The target is a carrier domain-containing protein from Gemmatimonadota.

Target sequence: MSGAHVVLSRAALLSELLAWLNQRFAPDGPSIRADTPLFASGLLDSLRILELIAWTERAIGREIPDAAIRMDNFATPARIAELFATEDRHALR

Starting nanobody, numbered sequentially along the chain: QVQLQESGGGLVQAGGSLRLSCAASGNTSSTYVMGWYRQAPGKEREFVAAIIRSGFATYADSVKGRFTISRDNAKNTVYLQMNSLKPEDTAVYYCASLSGDYWGQGTQVTVSS

Co-folded model of the target and the binder:
């Protein structure tokens, strides 16, 4: 029998991303929110940025092209979820 | 389970170059984030460089412009090209799978003046 496809909605990806960010980078409790500025807040250094990109690629099941690895694309958890969520809607074209 | 095997360490004169290799065997899903750390005698282990499967890389400030990390995903191997070596680069260099928290046994790099 064929396996099930897992489609990460924007909301599902955001929820998983927030859980991971808070577990990984907010040891005093879940202070990272959907609109938390990840770079301007000083939360991310160069290794943490790399970990975030790697986590995102694993979550969406595909590589992120170099052109899409930009500070504005990773500025907040909400923005990451908006840009990288996998949706069946793309099959409409 | 990932096993990591480093090679390429040795003695080199200041200004010289070395290329370290790290072959990974086992579960490839544990090699998404790979990197190099180093530890000099009497000092804490410090970050050197890391690379993700897609090739995006980051470096410690102390090695930027001199070291290049790369990977060959078909061979499950990560490389560290070290140029313009300085005596302060002397350390045991450890390969790491940061996504799975696995470490190699280390390879000694000694840079003589």
């Amino acid at each position: 029998m064929s396996g099930a496809h897992v489609v990460l909605s924007r909301a599902a990806l955001l929820s998983e991303l927030l859980a991971w960010l808070n577990q990984r980078f907010a040891p005093d409790g879940p202070s990272i929110r959907a609109d938390t500025p990840l770079f301007a807040s000083g939360l991310l250094d160069s290794l943490r940025i790399l970990e975030l990109i790697a986590w995102t690629e694993r979550a969406i099941g595909r590589e992120i092209p170099d052109a899409a690895i930009r500070m504005d694309n990773f500025a907040t958890p909400a923005r990451i979820a908006e840009l990288f969520a996998t949706e069946d809607r793309h099959a409409l074209r | 389970q990932v096993q990591l095997q480093e090679s390429g360490g040795g003695l080199v004169q200041a200004g010289g170059s070395l290329r370290l290799s790290c072959a990974a065997s086992g579960n490839t899903s544990s090699t998404y984030v790979m990197g190099w750390y180093r530890q000099a005698p009497g000092k804490e282990r410090e970050f050197v460089a890391a690379i993700i499967r897609s090739g995006f890389a980051t470096y410690a400030d102390s090695v930027k412009g001199r070291f290049t990390i790369s990977r060959d995903n078909a061979k499950n191997t990560v490389y560290l090209q070290m140029n313009s070596l300085k005596p302060e680069d002397t350390a045991v260099y450890y390969c790491a799978s940061l996504s799975g928290d696995y470490w190699g046994q280390g390879t000694q790099v000694t840079v003589s003046s």

All structures and binding effects described here are computed predictions, and none has been measured.

The first mutant is I52R, and its predicted affinity for the target worsens. In the starting design, binder I52 sits in CDR2 and packs against L50, I53 and A54 on a target helix. These side chains are nonpolar and suit a branched hydrocarbon like isoleucine. With arginine, the binder has no reliable docked position. A likely reason is that a long, charged side chain is costly to bury on this patch. The starting sequence remains the working design.

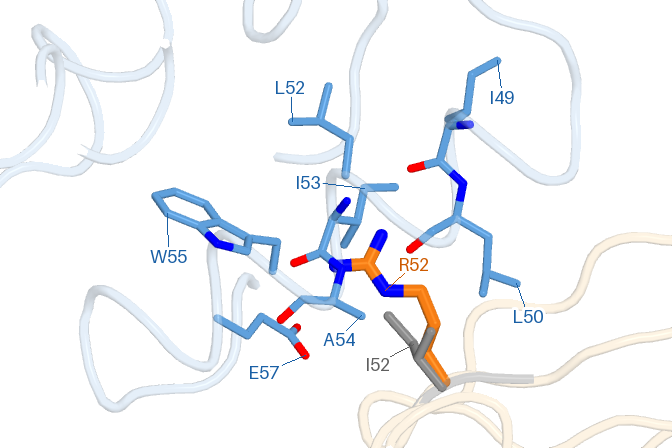
I52R laid onto the earlier pose near target L50, I53 and A54, with the old side chain in gray, the new one in orange and target residues in blue. Here and below, any dashes link polar atoms that lie close in one sampled model; only those that persist from model to model count as bonds in the text.

S54L is predicted to make the binder less potent at binding the target. Binder S54, also in CDR2, hydrogen bonds to target E57 and rests against target E63. Leucine cannot form that hydrogen bond, and the mutant's placement on the target is uncertain. A greasy side chain may be a poor neighbour for these carboxylates, which prefer water or polar partners. The working design keeps serine.

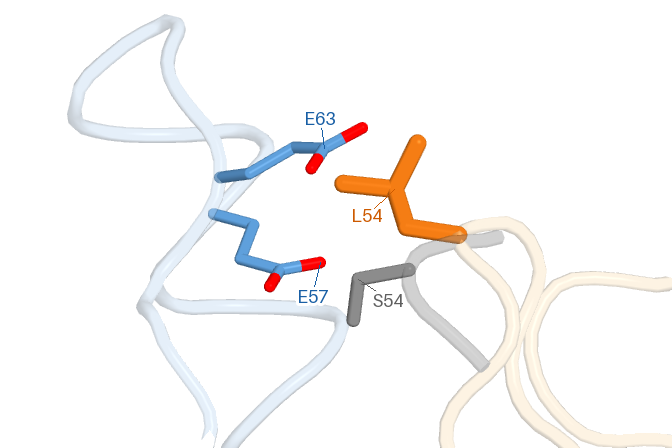
Close-up of S54L with target E57 and E63.

With F56I+T58A, the binder is expected to bind more strongly than the working design. In CDR2, F56 lies against target L50, I53 and I69, and T58 against target S46 and L50. Both replacements are smaller: I56 still reaches target L50 and I69, while A58 retains only target S46. Binder V33 also loses its contact with target L50. The contacts shrink, so they do not explain the gain, and neither mutation can be credited separately. Both are carried into the working design.

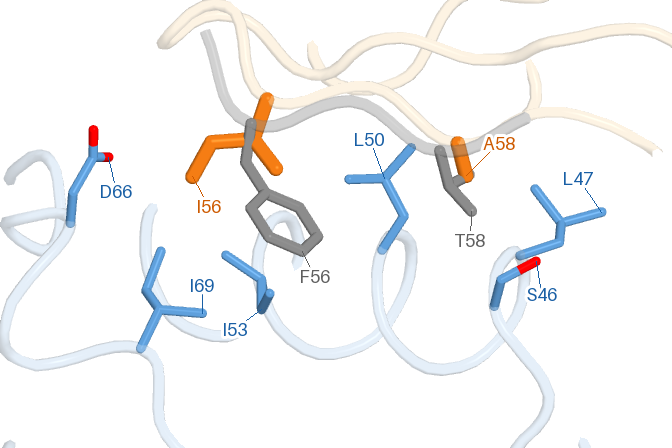
Close-up of F56I+T58A with target S46, L50, I53 and I69.

The modelled effect of I52R+L98I on target engagement is a large reduction. Binder I52 gives up its nonpolar fit against target L50, I53 and A54, while L98, a CDR3 residue that leans on target L47, becomes an isomer branched closer to the backbone. No dependable complex emerges. Arginine at 52 is unfavorable alone in the starting design and probably contributes here, but the share due to L98I is unknown. Neither mutation is kept.

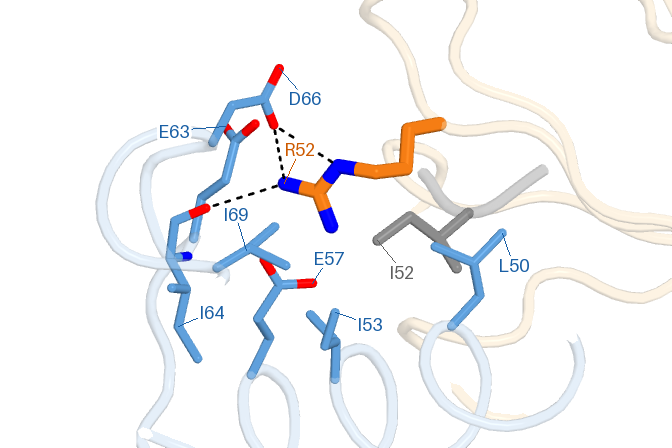
The I52R mutation of this pair, shown with target L50, I53, E57 and E63.

Introducing Y32R+I56V compromises the computed affinity. Binder Y32 in CDR1 packs against target R58, and binder I56 against target L50 and I69. The mutant does not settle into a convincing pose. Arginine at 32 would put a positive charge beside the target's arginine, and valine at 56 has less reach toward the nonpolar surface. Either change could be responsible, and the working design stays as it is.

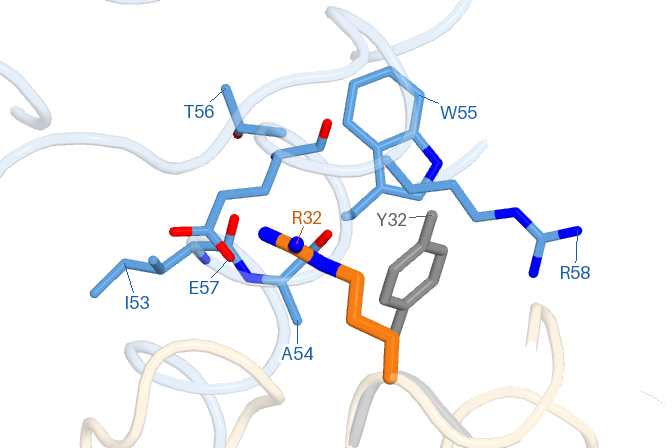
Y32R laid onto the earlier pose near target A54, E57 and R58.

The model estimates that I52L greatly diminishes binding. Leucine has the same size and much the same hydrophobicity as the isoleucine that fits against target L50, I53 and A54, yet the binder can no longer be placed with confidence. Taken with the arginine mutants, this suggests that binder position 52 depends on shape as well as nonpolar character. Moving the branch one carbon outward may be enough to spoil the fit against the helix. Isoleucine stays.

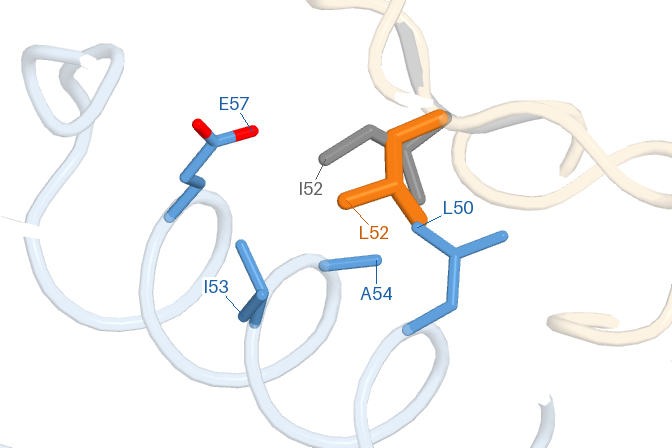
I52L laid onto the earlier pose beside target L50, I53, A54 and E57.

For S54Y+I56S, predicted affinity worsens sharply. In the working design, binder S54 touches target E63, and binder I56 covers target L50 and I69. The pair puts a bulky ring near the acidic residues and leaves a small polar side chain facing the nonpolar ones, and the resulting pose is unreliable. Crowding at 54 and lost packing at 56 are both plausible causes, which this mutant cannot tell apart. It is set aside.

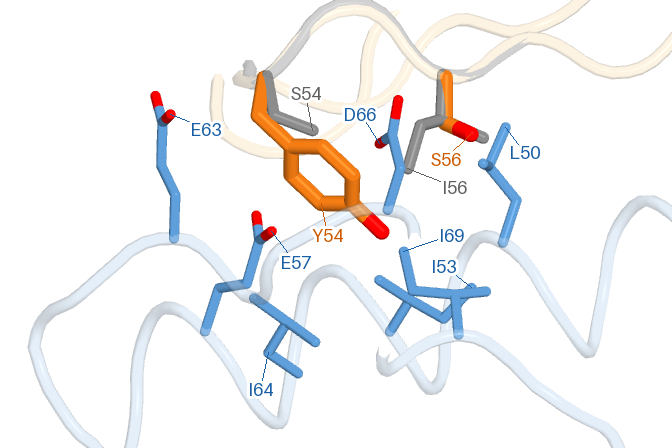
S54Y+I56S laid onto the earlier pose near target L50, E57, E63 and I69.

S29W leaves the binder about as potent as before in the prediction. Binder S29 in CDR1 hydrogen bonds to target R58 through its backbone, whereas tryptophan packs against that same arginine. An indole ring is a reasonable partner for arginine, so one modest interaction may simply be replacing another. The position appears to have room for a large side chain without rewarding it, and the working design retains S29.

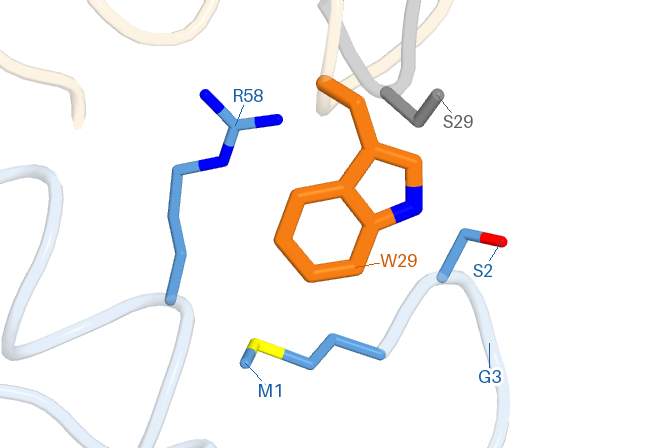
Close-up of S29W with target R58 and the N-terminal residues M1, S2 and G3.

The I56Y mutant is predicted to bind far more strongly than the working design. Binder I56 contacts target L50 and I69, and tyrosine keeps these while extending to target I53. Elsewhere, binder A50 comes to rest on target L50 and the backbone of binder Y59 hydrogen bonds to target S46. The bond from binder S29 to target R58 is lost, as is the packing of binder L98 on target L47.

The starting phenylalanine reaches the same target residues as tyrosine does, so the ring's coverage may not be the whole explanation. The hydroxyl, the neighbouring A58 or a small adjustment of the binder's seating could also matter. Y56 joins A58 in the working design.

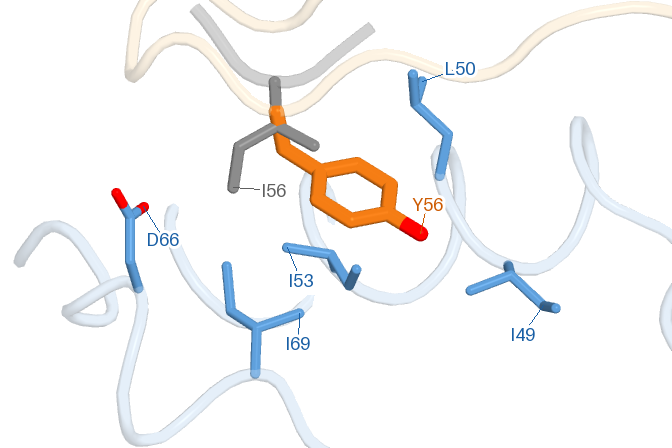
Close-up of I56Y with target L50, I53, D66 and I69.

With S54E, modelled target engagement improves relative to the working design. Binder S54 hydrogen bonds to target E57 and touches target E63, but the glutamate makes no lasting contact with the target. The new interactions come from other binder residues: R53 forms a salt bridge with target E57 and packs against target E63, and Y32 packs against target E57. Meanwhile, binder A50 slips off target L50, and binder Y56 loses target L50 and I53.

The benefit therefore seems indirect. Glutamate may stay in solvent, away from the target's like charges, and let R53 take over the acidic patch. Leucine, which is less at home in water, may be unable to do the same. E54 is carried forward.

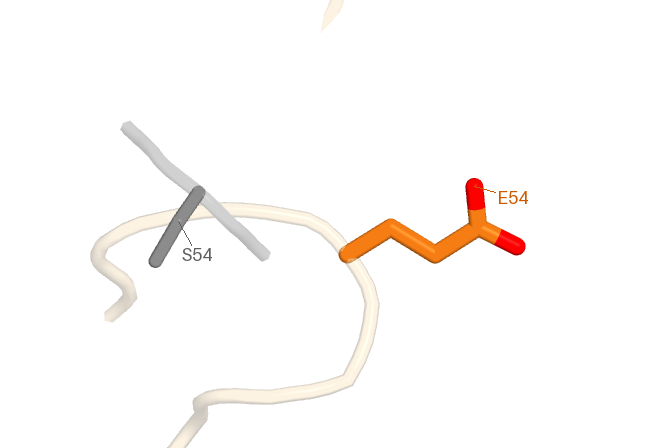
Close-up of S54E with the old binder laid onto the new pose and no target residue near enough to be drawn.

A50I+L98R gives a severely compromised predicted affinity. At this stage binder A50 only grazes target L47 and L50, and binder L98 only grazes target L47 and E51. Larger side chains could in principle close those gaps, with arginine pairing with target E51, but the mutant has no credible docked arrangement. Isoleucine may need more room than position 50 offers, or arginine may sit badly beside target L47. Both mutations are dropped.

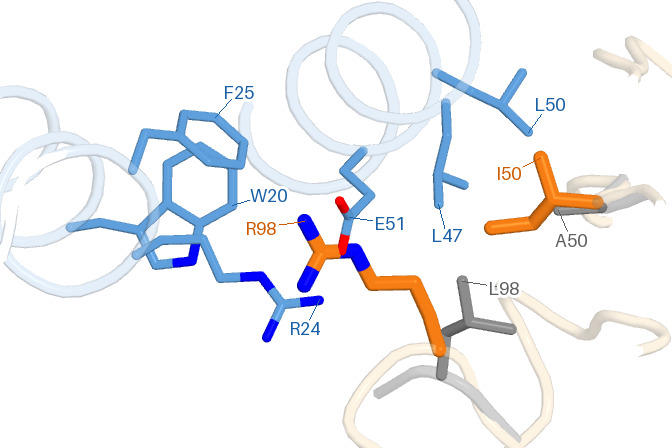
A50I+L98R laid onto the earlier pose near target L47, L50 and E51.

By the model's estimate, A50T+Y56R weakens binding substantially. Binder A50 makes only marginal contact with target L47 and L50, while binder Y56 now hydrogen bonds to target D66 and packs against target D66 and I69. Tyrosine suits this mixed surface because it combines a flat ring with a polar tip. Arginine might pair with the aspartate, yet no trustworthy pose results. Losing the ring or adding a polar, branched residue at 50 could each be the cause, and the working design is unchanged.

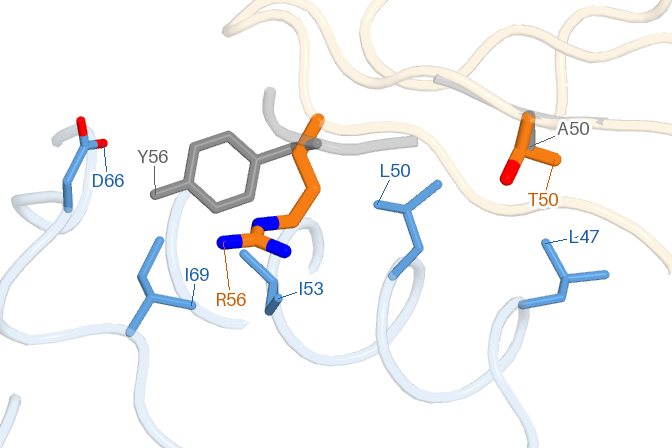
A50T+Y56R laid onto the earlier pose near target L47, L50, D66 and I69.

Next is I52L+R53I, for which computed affinity worsens greatly. Binder I52 packs against target L50, I53 and A54, and its neighbour R53 forms salt bridges with target E57 and E63. The mutant reshapes the first side chain and removes the charge of the second, leaving the binding mode unresolved. I52L alone is very damaging in an earlier background, so this result says little about R53I itself. Neither is adopted.

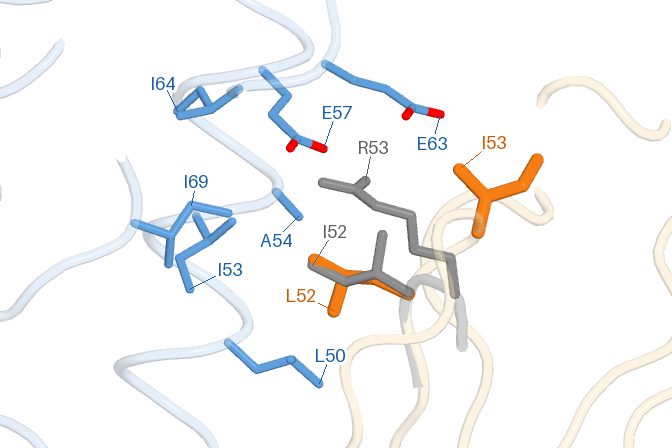
I52L+R53I laid onto the earlier pose near target L50, I53, A54, E57 and E63.

R53E is expected to render the binder far less potent. Here the arginine that bridges target E57 and E63 is changed alone, and the complex can no longer be modelled with confidence. Charge reversal presumably replaces attraction with repulsion, perhaps made worse by the adjacent binder E54. The contrast with S54E is useful: an acid is favorable at 54, where it makes no steady contact, but not at 53, which faces the target's glutamates. R53 stays.

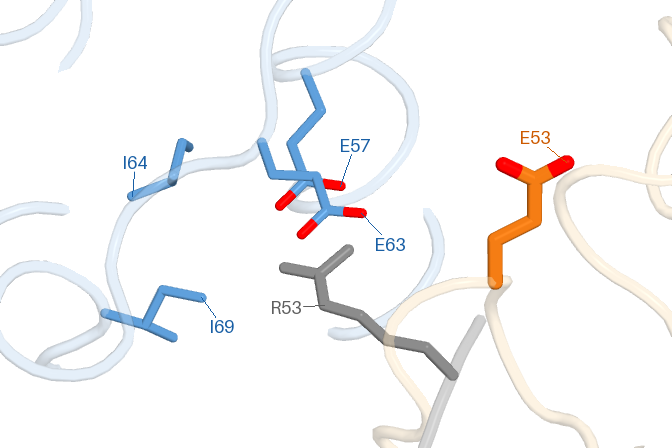
R53E laid onto the earlier pose near target E57 and E63.

The Y32S mutant binds far more weakly than the working design in the prediction. Binder Y32 lies across target A54, E57 and R58 and hydrogen bonds to target E57. Serine preserves a hydrogen bond to that glutamate but none of the packing, and the binder shifts. Binder V33 picks up target A54, and binder R53 gains a hydrogen bond to the backbone of target I64 and a salt bridge with target D66. At the same time, binder I52 loses target A54 and binder Y56 loses its hold on target D66.

The new contacts do not make up the loss, which suggests that the ring at 32 helps seat the whole binder and that a hydroxyl alone is insufficient. Tyrosine is retained.

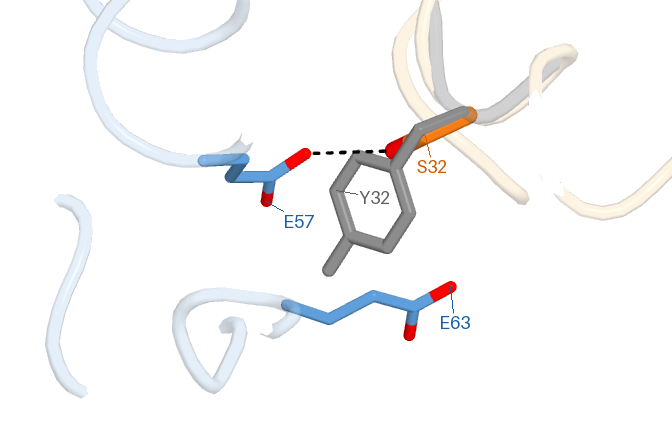
Y32S with the old binder laid onto the new pose, near target E57 and E63.

For V33L, the predicted effect on target engagement is about neutral. Binder V33 in CDR1 makes only faint contact with target L50 and A54. The longer leucine packs against both and against target E51, but binder A58 loses its contact with target L50. Packing gained in one place may be offset in another, and the working design keeps valine.

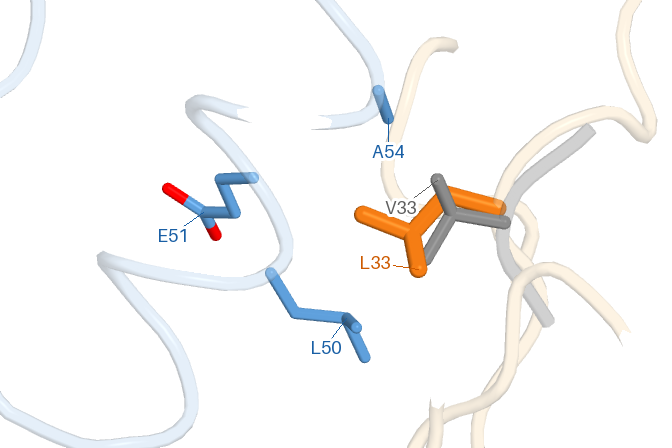
Close-up of V33L with target L50, E51 and A54.

The best design overall carries S54E+F56Y+T58A relative to the start, with position 56 reaching tyrosine by way of isoleucine. It is predicted to bind far better than the starting nanobody, and its interface is modelled with confidence.

Final sequence: QVQLQESGGGLVQAGGSLRLSCAASGNTSSTYVMGWYRQAPGKEREFVAAIIREGYAAYADSVKGRFTISRDNAKNTVYLQMNSLKPEDTAVYYCASLSGDYWGQGTQVTVSS

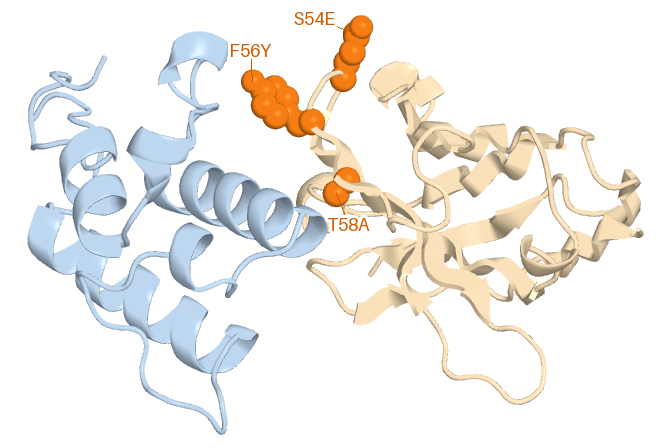
The whole final complex, with the target in pale blue, the binder in pale orange and the side chains that differ from the start as orange spheres.

For this target, the predictions favor nonpolar packing on the helix that carries L47, L50, I53 and A54, flanked by polar partners for its acidic residues E57, E63 and D66. At the center, they favor isoleucine at binder position 52. Framework F47 covers target L47 and the small A58 meets target S46 and L50, although F47 is never varied and A58 is never tested alone. Around this core, they favor binder Y32 across target A54, E57 and R58, binder R53 bridging target E57 and E63, and binder Y56 against target D66 and I69. Glutamate at binder position 54 appears to help indirectly.

The predictions disfavor leucine or arginine at binder position 52, reversing the charge at 53, leucine at 54 and shrinking 32 to serine. Larger residues at 50 and substitutions at 98 fare poorly, but only in pairs, so that evidence is weaker. Extra bulk at 29 or 33 is tolerated without any clear predicted gain.